Scientist: The target is extracellular globin-1 from Lumbricina: ECLVTEGLKVKLQWASAFGHAHQRVAFGLELWKGILREHPEIKAPFSRVRGDNIYSPQFGAHSQRVLSGLDITISMLDTPDMLAAQLAHLKVQHVERNLKPEFFDIFLKHLLHVLGDRLGTHFDFGAWHDCVDQIIDGIKDI

The starting nanobody, numbered sequentially like the target, is: QVQLVETGGGLVQPGGSLRLSCTASGFTFEYNILTWYRQAPGKQRELVAVIFGESGLQNYTDSVRGRFTISRDNTKNMVYLQMNSLKPEDTAVYYCNVLGTRSWGQGTQVTVSS

In silico complex, binder last:
């Protein structure tokens, strides 16, 4: 469960780790390199956005769309009614794309790795795990 | 299925040390985030320490920082918690966990009393 105090920590740390402009592109590259290194089979659902080449402009745009959705969702951690509406919207989108539930656990794992790398000893793993786990549970079709 | 087995608990006096070990079967630790939690009687399970798979970054709850050290041995699928300068408030059942699993082991009891 994502406590109010945990949500505030997540918002602050996200702003620092995600950064601006080229920092956001680098964040996305590091995230998807980790995901695809461990699970190369995940490329197939992303062929329409050039999942075969994570350095392509098509995949870069896709990566930024995914992270922007997360960014918007994090901004709502302290507004429960808006958060619920956002998660319901994202759930519909992911059902329409036929994404398997286990992908979200893989995504969470690699997201936390990138955040840990960027934030170092300041990274509040407990707060992030609780809050992102709540987000992902709201999106999973399970 | 993932199976988690914690060992190394026991009764120690304040100021003493223990080393906890955990094994998991069913997947490799290498890419995974490994954690130790503890649960004291009448309290909720709380995070104690975390170690990241690729970076090796370690983080600790404030009450154990400087006294406890998490480490891993990926070749043996083992995670460890070295506990030094133990205090009575460290008394709890200690559990390891692998991020993304819903399974818990039986834990290992650590009791710190004179």
């Amino acid at each position: 469960e994502c406590l109010v105090t945990e949500g505030l920590k997540v918002k602050l740390q996200w702003a620092s780790a995600f950064g601006h402009a080229h920092q956001r592109v680098a964040f996305g590259l590091e995230l998807w390199k980790g995901i695809l290194r461990e699970h190369p089979e995940i490329k197939a659902p992303f062929s329409r956005v050039r999942g075969d080449n994570i350095y392509s402009p098509q995949f870069g745009a896709h990566s930024q769309r995914v992270l922007s959705g997360l960014d918007i969702t994090i901004s709502m951690l302290d507004t429960p009614d808006m958060l619920a509406a956002q998660l319901a919207h994202l759930k519909v989108q992911h059902v329409e794309r036929n994404l398997k539930p286990e992908f979200f656990d893989i995504f969470l794992k690699h997201l936390l790795h990138v955040l840990g790398d960027r934030l170092g000893t300041h990274f509040d793993f407990g707060a992030w795990h609780d809050c992102v786990d709540q987000i992902i549970d709201g999106i999973k079709d399970i | 299925q993932v199976q988690l087995v914690e060992t190394g608990g026991g009764l120690v006096q304040p100021g003493g040390s223990l080393r906890l070990s955990c094994t998991a079967s069913g997947f490799t630790f290498e890419y995974n985030i490994l954690t130790w939690y503890r649960q004291a009687p009448g309290k909720q399970r709380e995070l104690v320490a975390v170690i990241f798979g690729e970076s090796g970054l370690q983080n600790y709850t404030d009450s154990v920082r400087g006294r406890f050290t998490i480490s891993r041995d990926n070749t043996k699928n083992m995670v460890y918690l070295q506990m030094n300068s133990l205090k009575p408030e460290d008394t709890a059942v200690y559990y390891c966990n692998v991020l993304g699993t819903r399974s818990w082991g039986q834990g290992t009891q650590v009791t710190v009393s004179s």

Colleague: All structures and outcomes here are computed, not measured, with changes in binding reflecting how a model rates each variant's interface.

Scientist: The first trial is L57D, in the binder's CDR2, where leucine rests against the target's Gly116 and Gly120. How does it fare?

Colleague: It comes out behind the starting design in the prediction, with no reliable placement on the target. Glycines expose a flat stretch of backbone, which probably suits leucine better than a charged group that prefers water. The starting design remains our template.

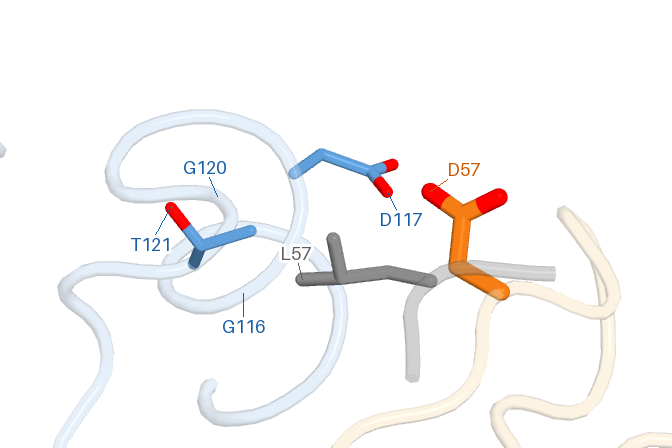
L57D near target Gly116, Asp117, Gly120 and Thr121, with the old side chain gray, the new one orange and target residues blue. The close-ups each come from a single predicted structure, whose polar contacts are dashed; the description keeps to bonds found in a majority of the models.

Scientist: Nearby, the binder's Ser55 hydrogen-bonds to the target's Asp117. What does S55T do?

Colleague: The prediction puts it about level, so the template stays. Threonine only grazes Asp117, and the binder's Gly53 loses its backbone hydrogen bond to target His113. Neither bond seems essential.

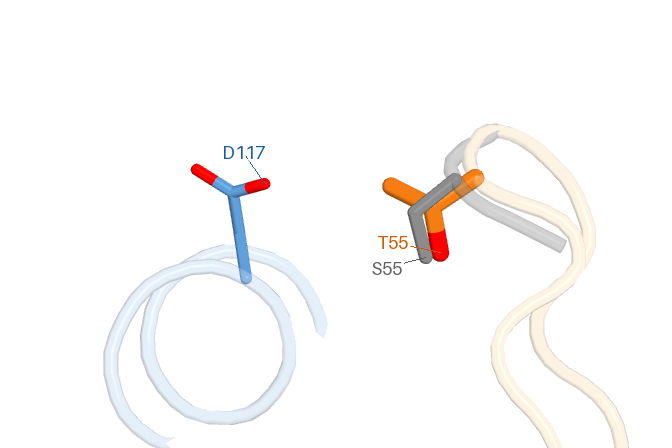
S55T beside target Asp117.

Scientist: Next are F52E and E54Y, both in CDR2. Phe52 lies against the target's Leu112, His113, Gly116, Phe123 and Phe125, while Glu54 touches His113 and forms a salt bridge with target Arg37.

Colleague: Together they come out behind in the prediction, and their pose is uncertain. Either charging a largely nonpolar contact or removing the salt bridge could be responsible.

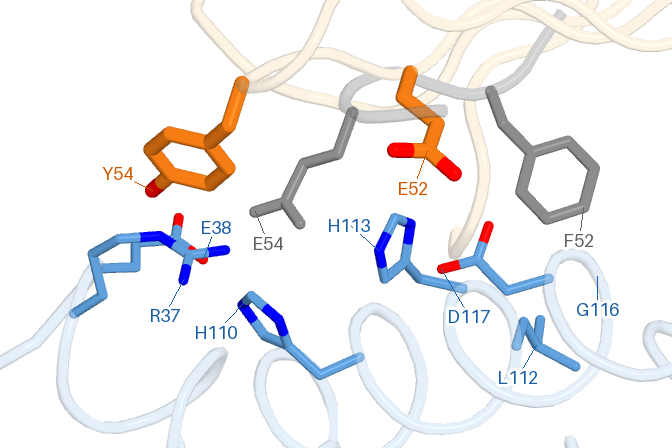
F52E and E54Y with target Arg37, Glu38, His110, Leu112, His113, Gly116 and Asp117.

Scientist: What about F52E alone, replacing the ring on that Leu112 and Phe125 patch?

Colleague: That also falls behind in the prediction, without a dependable pose. This replacement is enough to do harm, probably because burying a carboxylate among nonpolar groups is costly.

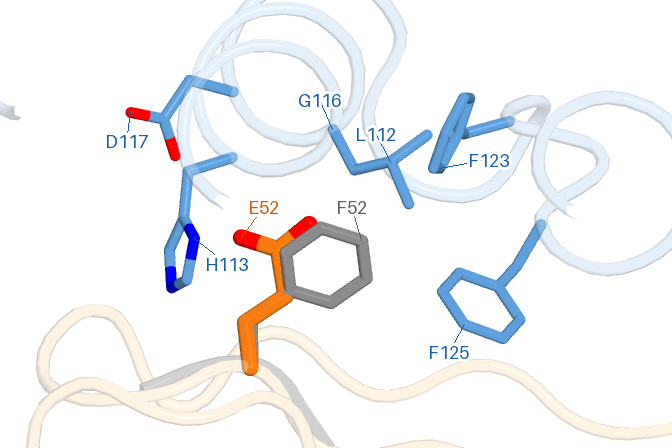
F52E laid onto the template's pose, with target Leu112, His113, Gly116, Asp117, Phe123 and Phe125.

Scientist: In CDR1, the binder's Tyr31 leans on the target's Glu38. What happens with Y31T?

Colleague: The template stays ahead in the prediction, and the variant cannot be placed with confidence. Threonine may be too short to supply the broad surface of a ring.

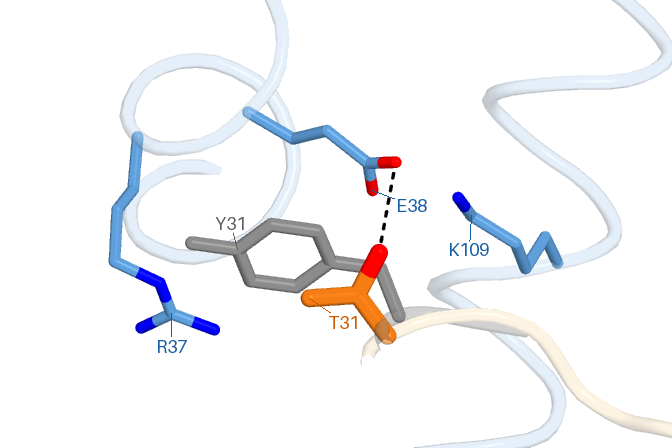
Y31T near target Arg37, Glu38 and Lys109.

Scientist: And T35A? That CDR1 threonine touches the target's Phe125.

Colleague: It comes out behind in the prediction, with no settled binding arrangement. Alanine may leave a gap beside Phe125, or the loss of threonine may disturb the nanobody's own packing.

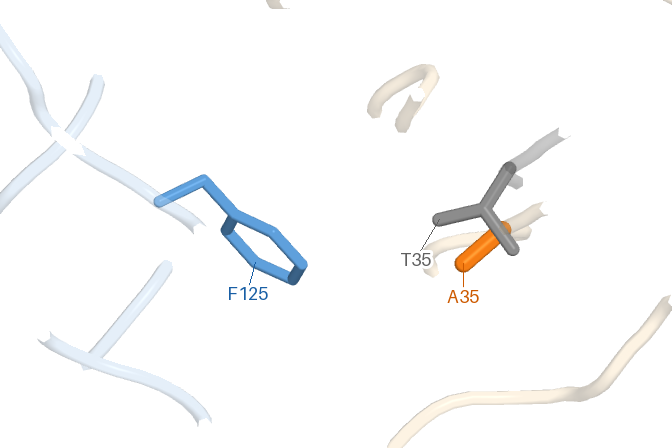
T35A beside target Phe125.

Scientist: Now I33M with E54D. Ile33, in CDR1, contacts the target's His113 and Phe125, and Glu54 reaches Arg37 and His113.

Colleague: In the prediction this pair comes out behind, its pose unresolved. Both replacements look conservative, but methionine is more flexible than isoleucine and aspartate has less reach than glutamate. The trial cannot separate those effects.

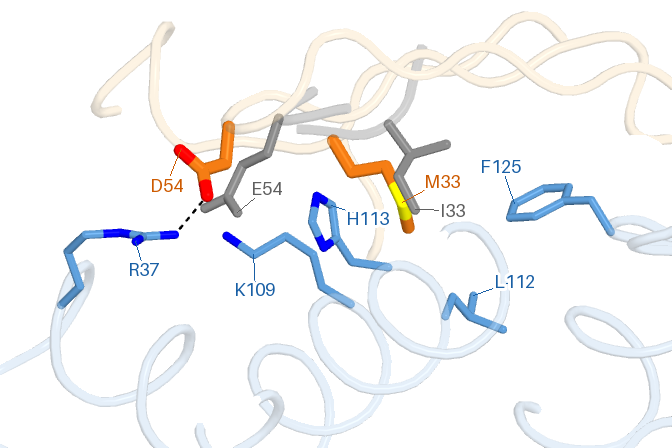
I33M and E54D with target Arg37, Lys109, Leu112, His113 and Phe125.

Scientist: Back at the binder's Tyr31, which sits against target Glu38, how does Y31K do?

Colleague: Lysine comes out behind in the prediction and gives no trustworthy pose. It could in principle pair with Glu38, but the target's Arg37 is also close. Taken with threonine, this suggests the ring matters more than a complementary charge.

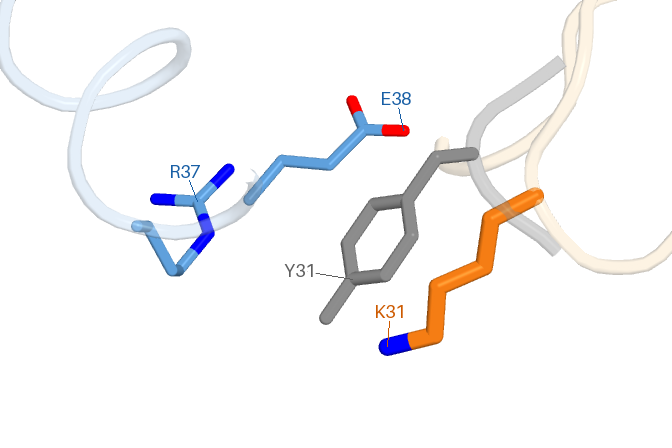
Y31K near target Arg37 and Glu38.

Scientist: What about I33N, at the isoleucine touching the target's His113 and Phe125?

Colleague: The prediction has it behind, with the binder's position unclear. Asparagine is similar in size but polar, so it probably makes a poor neighbour for those rings.

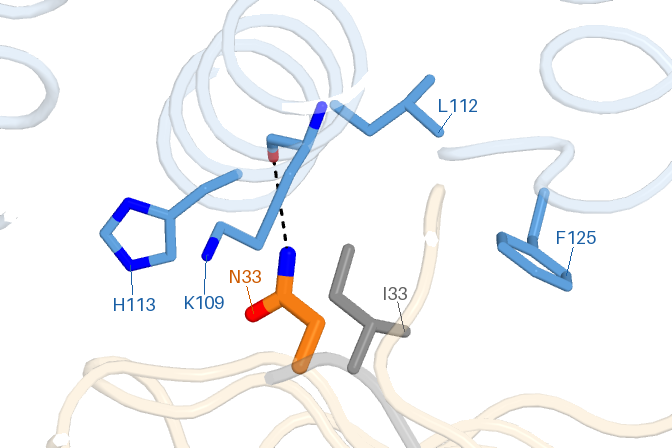
I33N with target Lys109, Leu112, His113 and Phe125.

Scientist: S55P replaces the serine that hydrogen-bonds to target Asp117. What is the result?

Colleague: Predicted binding is essentially unchanged, and the template is kept. Proline hardly meets Asp117, and the binder's Leu57 loses contact with target Gly120. Since both threonine and proline are tolerated, position 55 appears to contribute little.

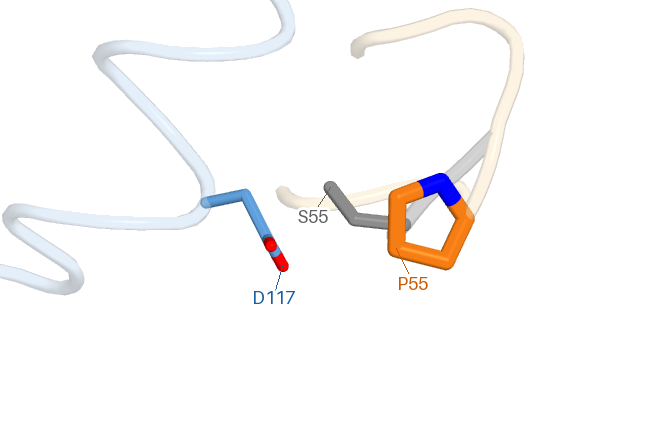
S55P beside target Asp117.

Scientist: In CDR3, Gly100 has no consistent contact with the target. What does G100R do?

Colleague: It comes out ahead in the prediction and becomes the template. Arginine forms salt bridges with the target's Asp105, Asp133 and Asp137, and lies along Leu108 and Ile136. Reaching this acidic cluster probably outweighs the nearby positive charge of target Lys140. Elsewhere, the binder's Arg102 is no longer close to Lys140, Phe52 leaves Gly116, and Gly53 loses its bond to His113.

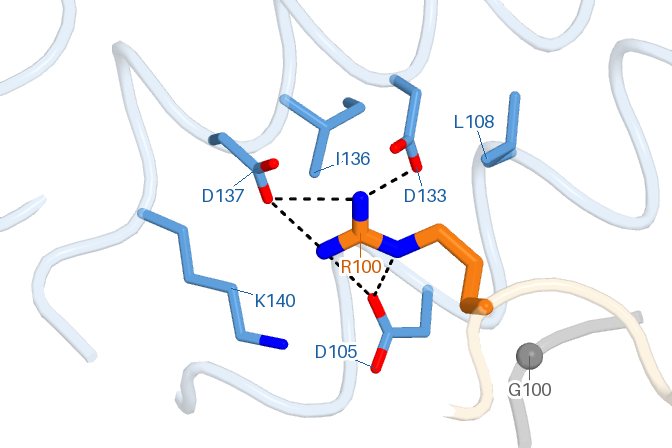
G100R with target Asp105, Leu108, Asp133, Ile136, Asp137 and Lys140.

Scientist: On that template come Y31F and V50Y. Tyr31 touches the target's Glu38, and Val50, in CDR2, touches Phe125.

Colleague: The prediction puts the pair ahead, and both replacements are carried forward. Phe31 keeps Glu38 and adds target Lys109. Tyr50 still meets Phe125 and hydrogen-bonds to the backbone of target Phe123, while the binder's Asn59 switches from that backbone to Thr121's. Retaining a ring at 31 and adding one with a hydroxyl at 50 plausibly improves the fit, though neither can be credited alone.

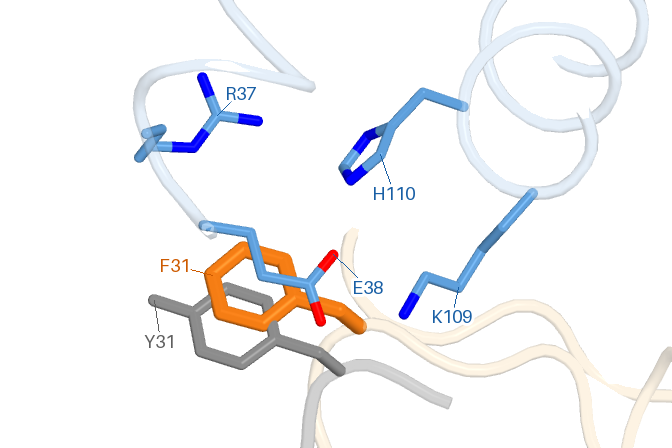
Y31F, one of the paired replacements, with target Arg37, Glu38, Lys109 and His110.

Scientist: Next is L99Y, in CDR3. The leucine sits among the target's Leu108, Lys109, Leu112, Phe125 and His129.

Colleague: This comes out far ahead in the prediction and is the new template. Tyrosine keeps those neighbours except His129, and hydrogen-bonds to target Asp133. It likely suits a nonpolar pocket with an acid at the rim. The binder also gains a salt bridge from Glu30 to Arg37 and a hydrogen bond from Asn32 to Lys109, although Arg100 lets go of Ile136.

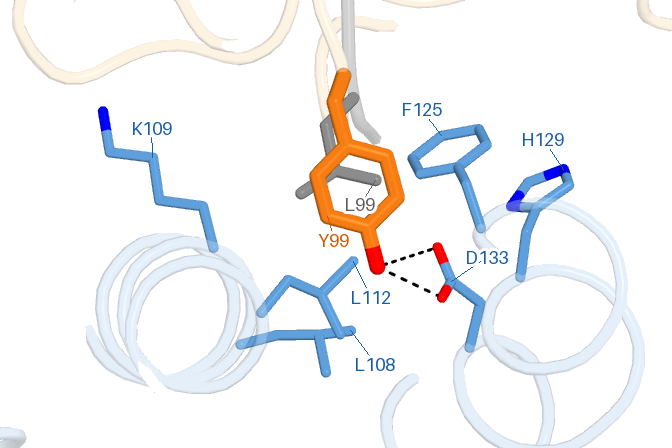
L99Y with target Leu108, Lys109, Leu112, Phe125, His129 and Asp133.

Scientist: What about Y50F with L57Y? Tyr50 bonds to the target's Phe123 backbone and contacts Phe123 and Phe125, while Leu57 covers Gly116, Gly120 and Thr121.

Colleague: They come out far behind in the prediction. Phe50 retains only Phe125. Tyr57 takes over the bond to Phe123 but leaves the glycine patch, and the binder's Asn59 loses its bond to Thr121. Supplying that hydrogen bond from another position apparently does not make up for the lost contacts, though the blame cannot be divided.

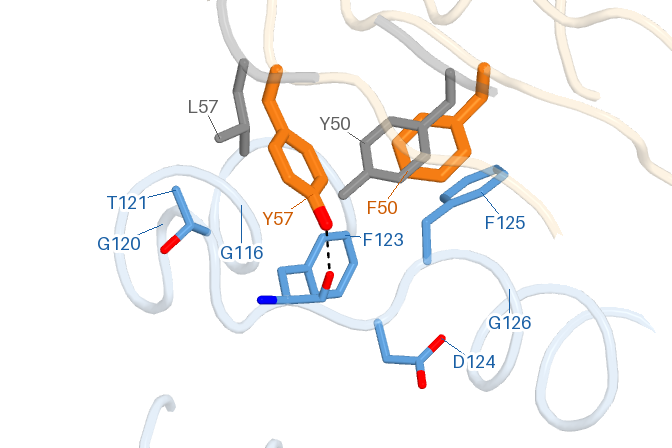
L57Y and Y50F with target Gly116, Gly120, Thr121, Phe123, Asp124, Phe125 and Gly126.

Scientist: Y99F removes the hydroxyl from Tyr99, which bonds to target Asp133 while its ring sits among Leu108, Lys109, Leu112 and Phe125. Does that matter?

Colleague: Phenylalanine comes out behind in the prediction, so tyrosine stays. The ring keeps the pocket and adds target His129 and Val132, but the Asp133 bond disappears, as does the binder's Glu30 salt bridge. With both leucine and phenylalanine trailing tyrosine, the hydroxyl seems to add something that packing alone cannot.

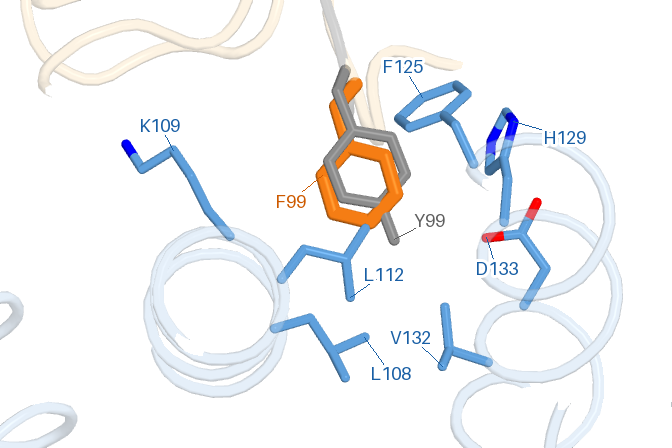
Y99F with target Leu108, Lys109, Leu112, Phe125, His129, Val132 and Asp133.

Scientist: Now E30Y and F52W. Glu30, in CDR1, pairs with the target's Arg37, and Phe52 contacts Leu112, His113 and Phe123.

Colleague: The prediction leaves this variant far behind. Tyr30 finds no lasting partner, and Trp52 keeps only His113. New hydrogen bonds form from the binder's Phe31 backbone and Ser55, but Ile33 loses His113 and Tyr50 no longer packs against Phe123. Tryptophan may be too bulky here, and the missing salt bridge may also count.

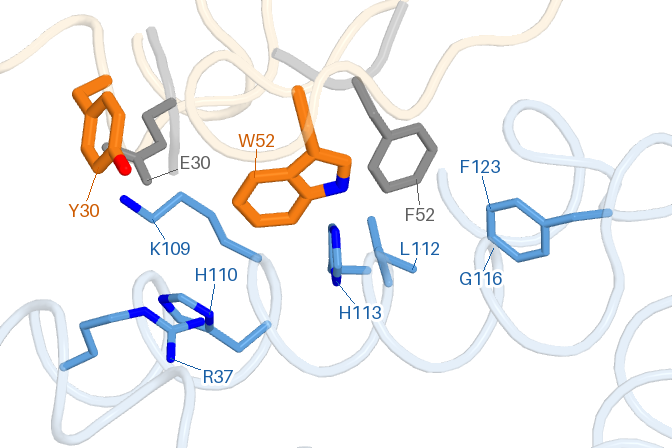
F52W and E30Y with target Arg37, Lys109, His110, Leu112, His113, Gly116 and Phe123.

Scientist: And N32D with I33N, both in CDR1? Asn32 hydrogen-bonds to the target's Lys109, and Ile33 touches Leu112, His113 and Phe125.

Colleague: They come out far behind in the prediction, with no convincing pose. I33N alone was unfavorable on the starting design, so it is a likely contributor. Aspartate might pair with Lys109, but its own effect is unknown.

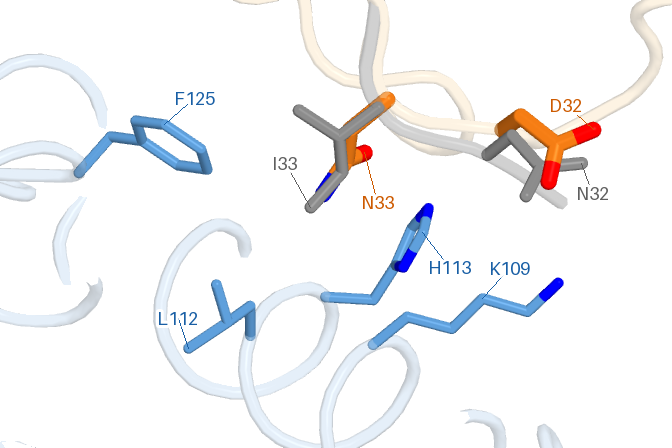
I33N and N32D laid onto the template's pose, with target Lys109, Leu112, His113 and Phe125.

Scientist: Which design is best overall?

Colleague: The template carrying Y31F, V50Y, L99Y and G100R, which comes out far ahead of the start in the prediction and has a confidently modelled interface: QVQLVETGGGLVQPGGSLRLSCTASGFTFEFNILTWYRQAPGKQRELVAYIFGESGLQNYTDSVRGRFTISRDNTKNMVYLQMNSLKPEDTAVYYCNVYRTRSWGQGTQVTVSS

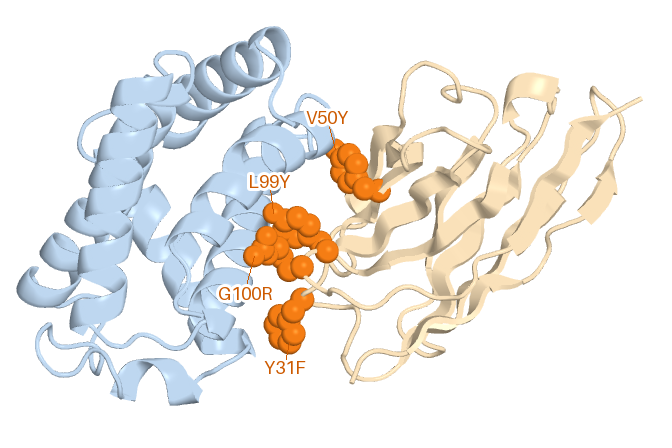
The final complex, with the target pale blue, the binder pale orange and side chains that differ from the start as orange spheres.

Scientist: So what does this target want from a binder?

Colleague: The predictions favor close, largely nonpolar packing around the target's Leu112, His113, Phe123 and Phe125, supplied by the binder's Ile33, Thr35, Leu47, Tyr50 and Phe52, with Leu57 over the neighbouring glycines. In CDR3, they favor tyrosine at 99, filling the pocket while bonding to Asp133, and arginine at 100, facing the aspartate cluster. An aromatic ring suits position 31. The best design also has Glu30 and Glu54 pairing with target Arg37, though neither is tested alone, while position 55 is tolerant.

They disfavor acids at 52 or 57, asparagine at 33, alanine at 35, threonine or lysine at 31, and losing the hydroxyl at 99. Larger rings at 52 and 57 also fare poorly in the predictions, but only as parts of paired replacements.